Side-chain changes in a minibinder against an archaeal GAF domain protein

The surface covered by this binder was a mostly helical patch on a GAF domain-containing protein from a Thermoproteota archaeon. One target helix offered lysine and arginine beside aliphatic side chains, another carried a tryptophan among polar and charged residues, and a neighbouring strand added a phenylalanine. All structures and outcomes described here were predicted by computation, and none was tested in an experiment.

Target sequence: MSIKRKFILTLKEIEKIVNTTNLDSRGKVKEILKFLRKNFEKYNWIGIYLLQGDKLFLYEYEGNRETQHKVISLDKGLCGLAAREKRIINVSDVSLNPYYLECFPETKSELVVPIFKDGIVIGEIDIDSYKLNAFDSNDEWFISKVANLISEII

Starting binder, 93 residues: QEEEEEEEGSEEEEEEEELEEELEEDILRGFLRGNIQLFEPAIRFMQENFPPNHDERTKKILKTISSKMSKAAKSKKKSARARYKLFKRLLRQ

Structure prediction before any mutation:
Amino acid sequence: MSIKRKFILTLKEIEKIVNTTNLDSRGKVKEILKFLRKNFEKYNWIGIYLLQGDKLFLYEYEGNRETQHKVISLDKGLCGLAAREKRIINVSDVSLNPYYLECFPETKSELVVPIFKDGIVIGEIDIDSYKLNAFDSNDEWFISKVANLISEII
Amino acid sequence: QEEEEEEEGSEEEEEEEELEEELEEDILRGFLRGNIQLFEPAIRFMQENFPPNHDERTKKILKTISSKMSKAAKSKKKSARARYKLFKRLLRQ
């Protein structure tokens, strides 16, 4: 299966979760995160943070470990950076990045994708990988599409 | 047997073609009416898939998107003109 086909089919299933499942918003997000981890082994931890005031609050996550960072100030970490600069932050090696706020010792790379609603950042998707350089432009595009779908239910 | 194998292969090609057409339509819809914050990741996605594959279809998609956004910009809607300017700027990067 081509990587493009995998992304397209995964997006179609996520659309089904958003539009057709009989779950509340939190339940839908949880199912989306479970599905992402099921389909992409390199997505070792995925969390959704919601922006409230000047802080990011952990809304839902999927992964083997619970993070210590349930509330992140906008001036801290890659999550804060993404929210302040309103752009995707893709770090191929977190050990070389001065903004990195360690969540897990195994984490080698991190992708943070803002969730926009009506041009305003309302949250973000935060993905940790245990592999270096885990995220390319395909992941950035794919996760940005997922973020847009999540914006419809949160 | 040979006819069945060709039919099966033809059906897989048709499925792949349909998925690619759906992707094309979704990407175009995003540039015309979608969230402008997705412009950059969509363009990088398309550009990185150009060099490795040199897909003539992907090149045609970019030309089609540019043409349709240009037409929308002529409608004198401020948002359409702004979207087209952003698209062109990001393509130059």
């Amino acid at each position: 299966m081509s990587i493009k086909r995998k992304f397209i089919l995964t997006l179609k299933e996520i659309e089904k979760i958003v539009n057709t499942t009989n779950l509340d918003s939190r339940g839908k997000v949880k199912e989306i995160l479970k599905f992402l981890r099921k389909n992409f082994e390199k997505y070792n931890w995925i969390g959704i943070y919601l922006l409230q005031g000047d802080k990011l609050f952990l809304y839902e996550y999927e992964g083997n470990r619970e993070t210590q960072h349930k509330v992140i100030s906008l001036d801290k970490g890659l999550c804060g950076l993404a929210a302040r600069e309103k752009r995707i932050i893709n770090v191929s090696d977190v050990s070389l990045n001065p903004y990195y706020l360690e969540c897990f010792p195994e984490t080698k790379s991190e992708l943070v994708v803002p969730i926009f609603k009506d041009g305003i950042v309302i949250g973000e998707i935060d993905i940790d990988s245990y592999k270096l350089n885990a995220f390319d432009s395909n992941d950035e595009w794919f996760i940005s599409k997922v973020a847009n779908l999540i914006s419809e239910i949160i | 047997q040979e006819e069945e194998e060709e039919e099966e292969g033809s059906e897989e090609e048709e499925e792949e073609e349909e998925l690619e057409e759906e992707l094309e339509e979704d990407i175009l819809r995003g540039f015309l009416r979608g969230n402008i914050q997705l412009f950059e990741p969509a363009i990088r996605f398309m550009q990185e898939n150009f060099p490795p594959n040199h897909d003539e279809r992907t090149k045609k998609i970019l030309k089609t998107i540019s043409s349709k956004m240009s037409k929308a910009a002529k409608s004198k809607k401020k948002s359409a003109r702004a979207r087209y300017k952003l698209f062109k700027r990001l393509l130059r990067q």

The binder began with two helices against this patch. From its first helix, Glu15, Glu22 and Asp26 formed salt bridges with target Arg5, Lys12 and Lys145, respectively, while binder Leu19 and Leu23 lay against target Ile8. From its second helix, Gln37 met target Phe116, Pro41 and Phe45 rested on target Trp141, and Asn49 hydrogen-bonded to target Asn138. Each trial made replacements in the working design, meaning the best binder so far, and was compared with it.

Trial 1 combined Leu19Ser and Phe45Arg, and came out far behind in the prediction. Binder Leu19 had covered target Arg5, Ile8 and Leu9, and binder Phe45 had lain against target Asn138 and Trp141. The variant could not be placed reliably. A small polar group and a charged one probably made poor substitutes for these hydrophobic contacts.

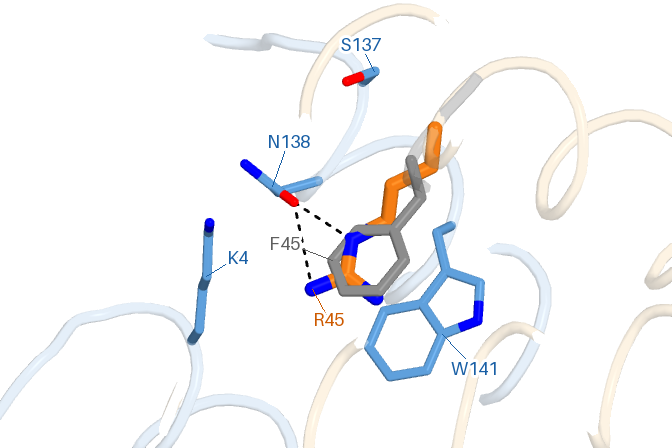
Phe45Arg is shown with the old side chain in gray, the new one in orange, and target Lys4, Ser137, Asn138 and Trp141 in blue. Each close-up shows one of several predicted models, with close polar atoms joined by dashes; some don't hold up in repeat predictions, and the text doesn't count them.

In trial 2, Ala42Ser was predicted to boost binding. Both side chains only grazed target Trp141 from the second helix, so the local contact did not explain the gain. The binder shifted, however: its Glu16 paired with target Lys4, its Glu22 switched from target Lys12 to Lys145, its Leu19 exchanged target Arg5 for Trp141, and its Leu23 left target Ile8. Ser42 entered the working design.

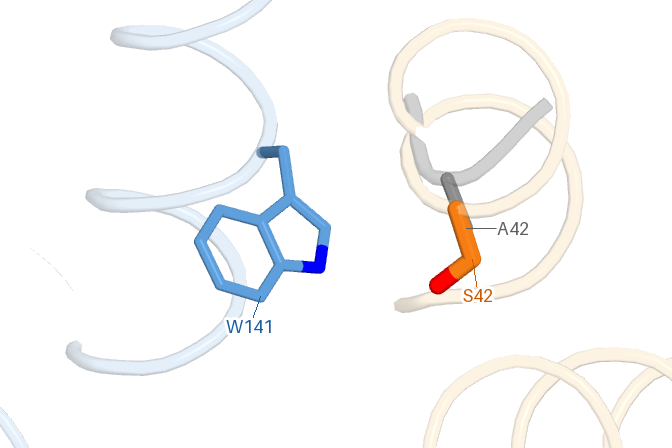
Ala42Ser is shown beside target Trp141.

Trial 3 made Gln37Ile and Arg44Gly, which together were expected to hurt greatly. Binder Gln37 had hydrogen-bonded to the backbone of target Pro114 and Phe116, whereas binder Arg44 only brushed target Ser137. No dependable bound arrangement emerged. An isoleucine side chain cannot make those hydrogen bonds, and glycine may also have loosened the second helix.

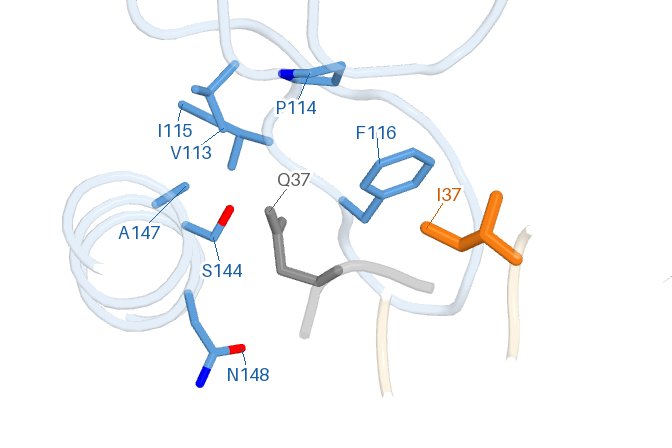
Gln37Ile is overlaid on the earlier pose, near target Pro114, Phe116 and Asn148.

With Leu19Tyr and Phe50Glu in trial 4, the modelled interaction got much weaker. Binder Leu19 had sat against target Ile8 and Trp141, and Phe50, in a binder loop, against target Lys4. The new contacts were uncertain. Tyrosine may have fitted the leucine's space badly, or glutamate may have lacked the ring's broad packing surface.

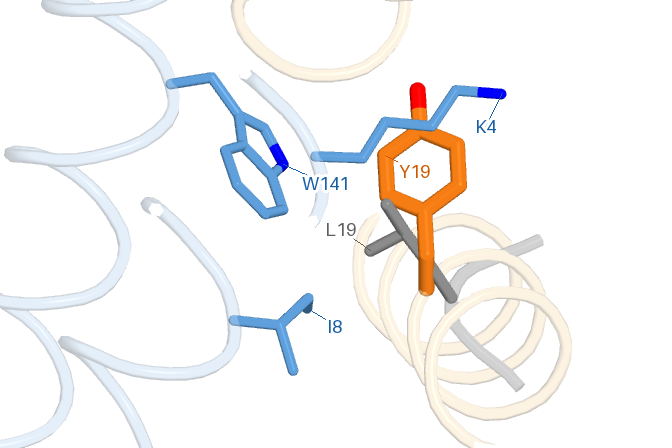
Leu19Tyr is shown with target Lys4, Ile8 and Trp141.

Trial 5 paired Arg44Ile with Glu48Lys and came out ahead in the prediction. Binder position 44 stayed in marginal contact with target Ser137. Binder Glu48 had hydrogen-bonded to that serine, while Lys48 formed a salt bridge with target Asp136 and leaned on Asn138. Binder Phe45 also gained target Phe7. The new charge pair was a plausible cause, though neither replacement was tested alone. Both were carried forward.

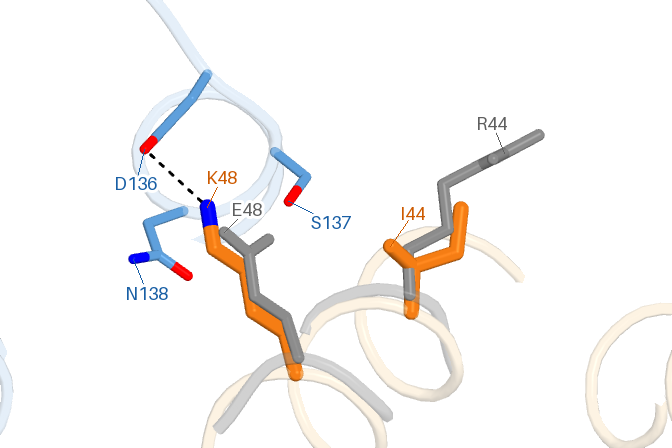
Glu48Lys and Arg44Ile are shown with target Asp136, Ser137 and Asn138.

Gln37Glu and Pro41Glu, in trial 6, were predicted to destabilize the complex severely. Binder Gln37 had bonded to the target backbone, and binder Pro41 had rested on target Trp141 and Ser144. The variant had no trustworthy placement. Glutamate lacks the hydrogen-bond donor of glutamine, which may have mattered, but the two effects could not be separated.

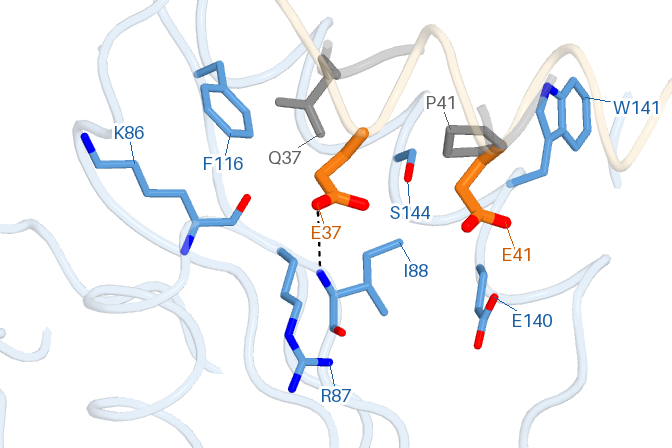
Gln37Glu and Pro41Glu are shown near target Ile88, Phe116, Glu140 and Trp141.

Trial 7 introduced Ile44Thr and Phe50Gln, and predicted binding diminished sharply. Binder Ile44 had hardly reached target Ser137, while binder Phe50 had lain along target Lys4. Where the variant sat was unclear. A ring can cover the hydrocarbon part of a lysine, and losing that cover may have contributed here and in trial 4.

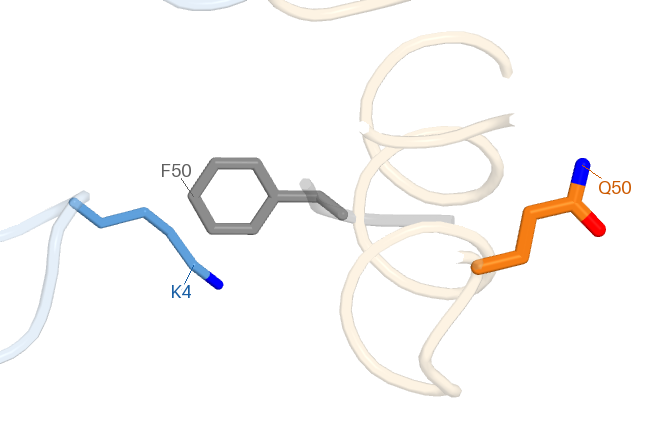
Phe50Gln is overlaid on the earlier pose, beside target Lys4.

In trial 8, Glu15Asn with Leu19Asp was expected to hurt badly. Binder Glu15 had formed a salt bridge with target Arg5, and binder Leu19 had covered target Ile8 and Trp141. The model found no convincing complex. Removing a charge partner and bringing a carboxylate to a nonpolar patch were both likely costs.

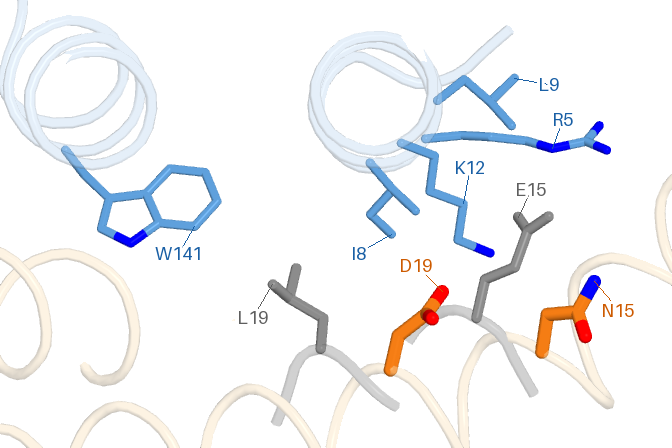
Glu15Asn and Leu19Asp are overlaid on the earlier pose, near target Arg5, Ile8 and Trp141.

Trial 9 combined Glu16Leu, Leu38Phe and Ile44Leu, and the modelled interaction became far weaker. Binder Leu16 still touched target Lys4 but could not keep the salt bridge. Binder Phe38 met target Ser144, Lys145 and Asn148 as leucine had, and binder Leu44 settled against target Ser137. Meanwhile, binder Gln37 lost its hydrogen bonds to the target backbone, perhaps displaced by its larger neighbour. Hydrophobic contact apparently did not make up for the lost polar interactions.

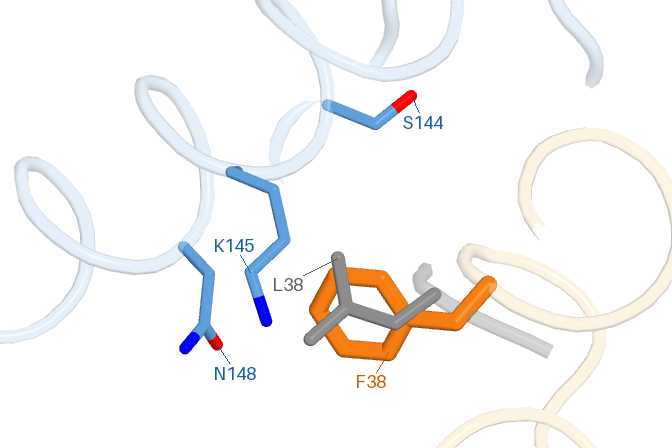
Leu38Phe is shown with target Ser144, Lys145 and Asn148.

Ile36Thr, Gln37Glu and Ile44Arg made up trial 10, which came out behind in the prediction. Binder Thr36 gave up the isoleucine's contact with target Phe116. Binder Glu37 stayed against that ring but lost the backbone hydrogen bonds and its contact with target Asn148, while binder position 44 remained peripheral. A looser hold on the target strand seemed the likeliest explanation.

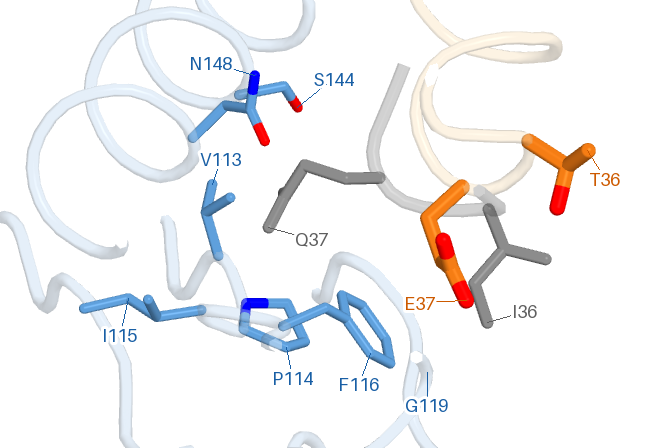
Gln37Glu and Ile36Thr are shown near target Pro114, Phe116 and Asn148.

Trial 11 introduced Glu15Asp, Glu22Ile and Pro41Glu, which together were predicted to stabilize the complex. Binder Asp15 kept the salt bridge to target Arg5 and added contact with Ile8. Binder Ile22 gave up a salt bridge to target Lys145 but removed a negative charge close to the target's own Glu15. Binder Glu41 kept the proline's partners and also reached target Ile88 and Glu140, despite sharing the latter's charge.

Elsewhere, binder Leu19 moved from target Trp141 to Lys4, binder Glu18 gained target Ile8, and binder Gln37 kept its backbone bond to target Pro114 but not to Phe116. Broader packing and relief of repulsion may have outweighed the losses. All three replacements joined the working design, and the tolerance of Glu41 here cast suspicion on Gln37Glu in trial 6.

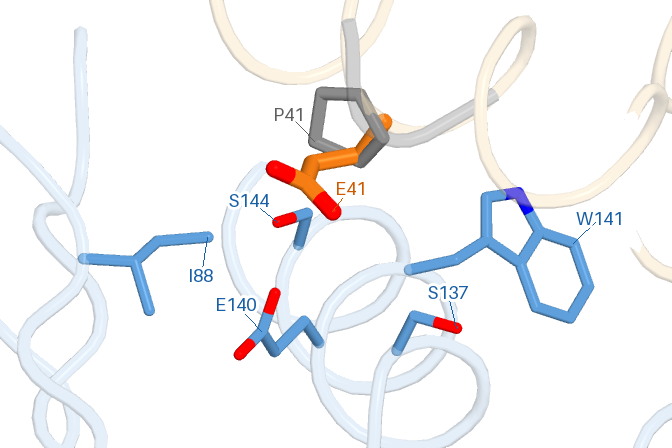
Pro41Glu is shown with target Ile88, Glu140, Trp141 and Ser144.

In trial 12, Glu16Leu, Asn35Asp and Phe45Ala were predicted to diminish binding greatly. Binder Glu16 had paired with target Lys4, binder Asn35 had skimmed target Phe116 and Asn148 from a loop, and binder Phe45 had nestled among target Phe7, Asn138 and Trp141. No reliable placement was found. Alanine probably left that aromatic site unfilled, on top of the lost charge pair.

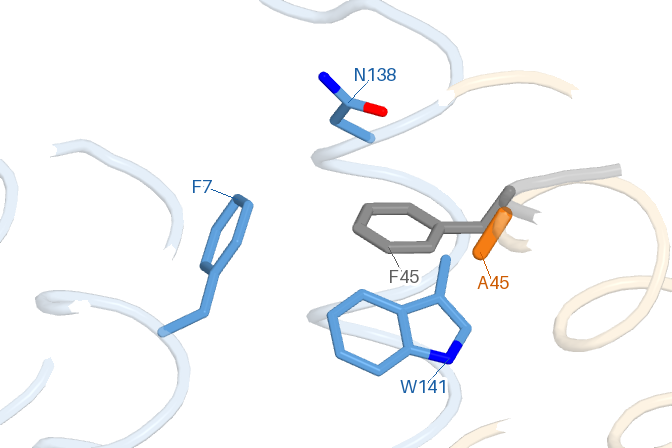
Phe45Ala is overlaid on the earlier pose, with target Phe7, Asn138 and Trp141.

Trial 13 made Glu16Gln, Leu19Ile and Phe45Tyr, and fell far behind in the prediction. Binder Gln16 only brushed target Lys4, although binder Ile19 kept the leucine's partners and added target Trp141. Binder Tyr45 lost contact with target Phe7, and the salt bridge from binder Lys48 to target Asp136 disappeared. Even conservative changes, here including a lost charge and an added hydroxyl, seemed enough to disturb the fit.

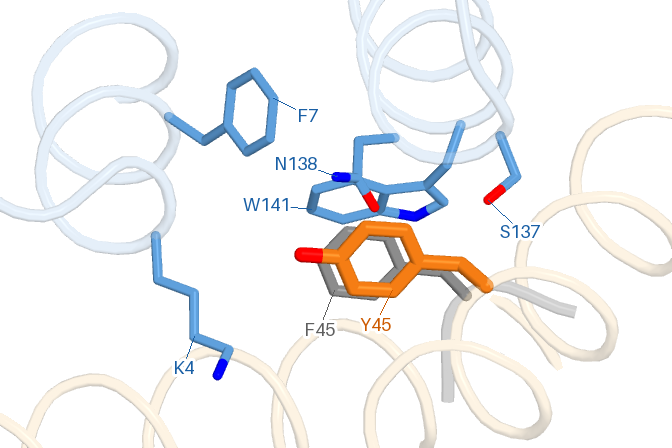
Phe45Tyr is shown near target Phe7, Asn138 and Trp141.

With Asp15Asn, Ile22Leu and Leu23Phe in trial 14, the modelled interaction weakened drastically. Binder Asp15 had paired with target Arg5, binder Ile22 had made only glancing contacts, and binder Leu23 had rested on target Trp141. The variant's position was unresolved. As in trial 8, asparagine removed the charge facing the arginine, and phenylalanine may have crowded the tryptophan.

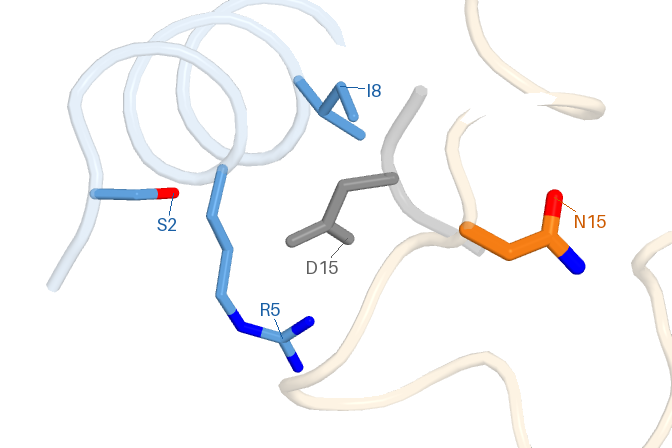
Asp15Asn is overlaid on the earlier pose, with target Ser2, Arg5 and Ile8.

Trial 15, Arg29Lys, came out about level in the prediction. Neither side chain at this first-helix position made lasting contact with the target, and both carried a positive charge, which probably explained the indifference. The working design kept Arg29.

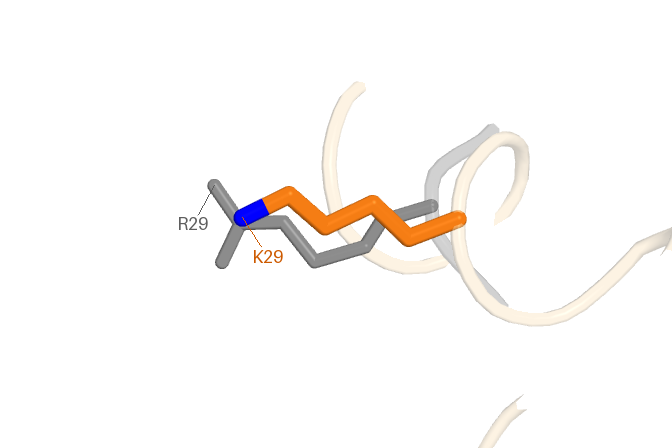
Arg29Lys is shown with no target residue close enough to be drawn.

In trial 16, Ile22Gln, Leu23Trp and Asn49Asp were expected to hurt severely. Binder Ile22 had grazed target Trp141 and Lys145, binder Leu23 had lain against that tryptophan, and binder Asn49 had hydrogen-bonded to target Asn138. The complex could not be modelled with confidence. A bulky ring at binder position 23 was again a suspect, as was losing the amide at 49.

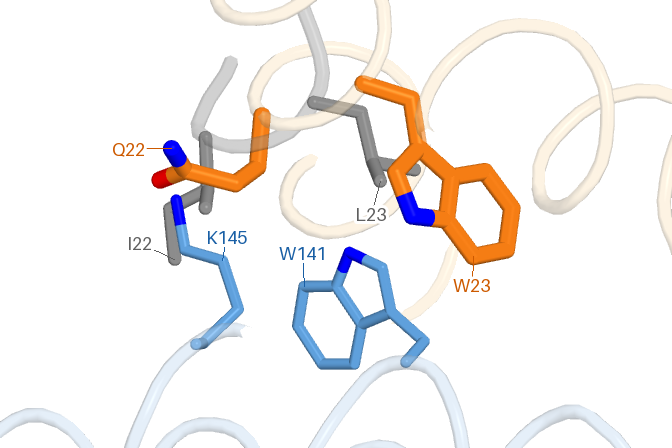
Ile22Gln and Leu23Trp are shown with target Trp141 and Lys145.

Trial 17 paired Gln37Glu with Met69Thr and was predicted to destabilize the complex greatly. Binder Glu37 still lay against target Ile88 and Phe116, but its backbone hydrogen bond went to target Ile88 instead of Pro114, and binder Leu38 lost target Ser144. Position 69, in the binder's third helix, had no steady partner on the target before or after. The missing amide donor was a likely cause, although an effect of threonine on the binder's fold could not be excluded.

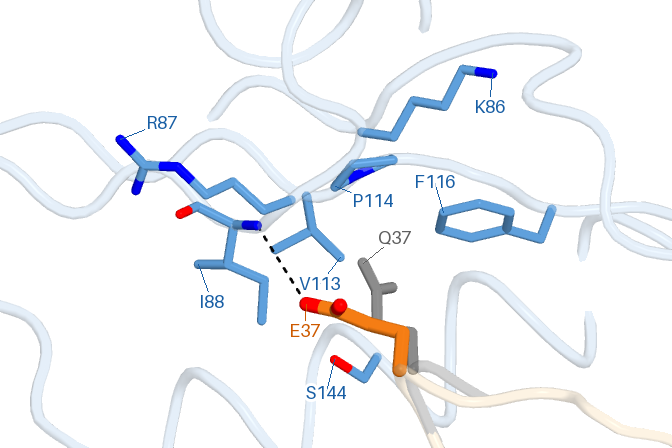
Gln37Glu is shown near target Ile88, Pro114 and Phe116.

The best design overall came from trial 11 and carried Glu15Asp, Glu22Ile, Pro41Glu, Ala42Ser, Arg44Ile and Glu48Lys. It came out far ahead of the starting binder in the prediction, with a confidently modelled interface.

Final binder: QEEEEEEEGSEEEEDEEELEEILEEDILRGFLRGNIQLFEESIIFMQKNFPPNHDERTKKILKTISSKMSKAAKSKKKSARARYKLFKRLLRQ

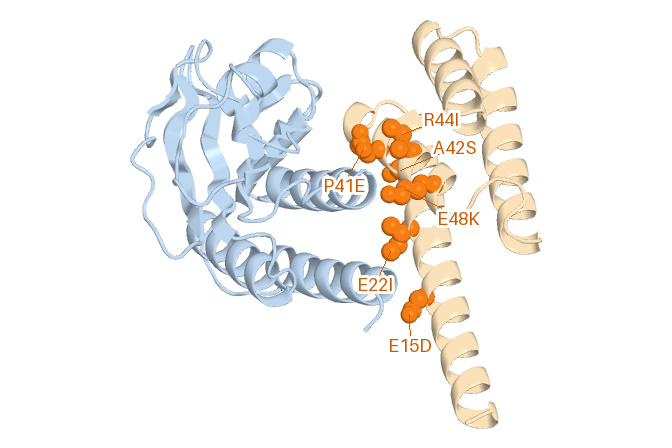
The whole final complex is shown with the target in pale blue, the binder in pale orange, and side chains that differ from the start as orange spheres.

Since most replacements came in groups, the preferences of individual positions remained inferences. Along the binder's first helix, the predictions favored acidic side chains at 15, 16, 18 and 26, facing target Arg5, Lys4, Lys12 and Lys145, respectively. They favored a hydrophobic centre, with binder Leu19 on target Ile8, binder Leu23 on target Trp141, and binder Phe45 against target Phe7 and Trp141. Toward the target strand, they favored an amide at binder 37 for the backbone of target Pro114, flanked by binder Ile36 and Leu38. Near target Asp136 and Asn138, they favored lysine at binder 48 and asparagine at 49. Binder Ser42 was expected to help on its own, whereas Ile22 and Glu41 were favored only as part of a group.

The predictions argued against neutralizing binder positions 15 or 16, putting polar residues at 19 or 50, adding aromatic bulk at 23 or 38, and replacing binder Gln37 or Phe45, even with side chains as similar as glutamate and tyrosine.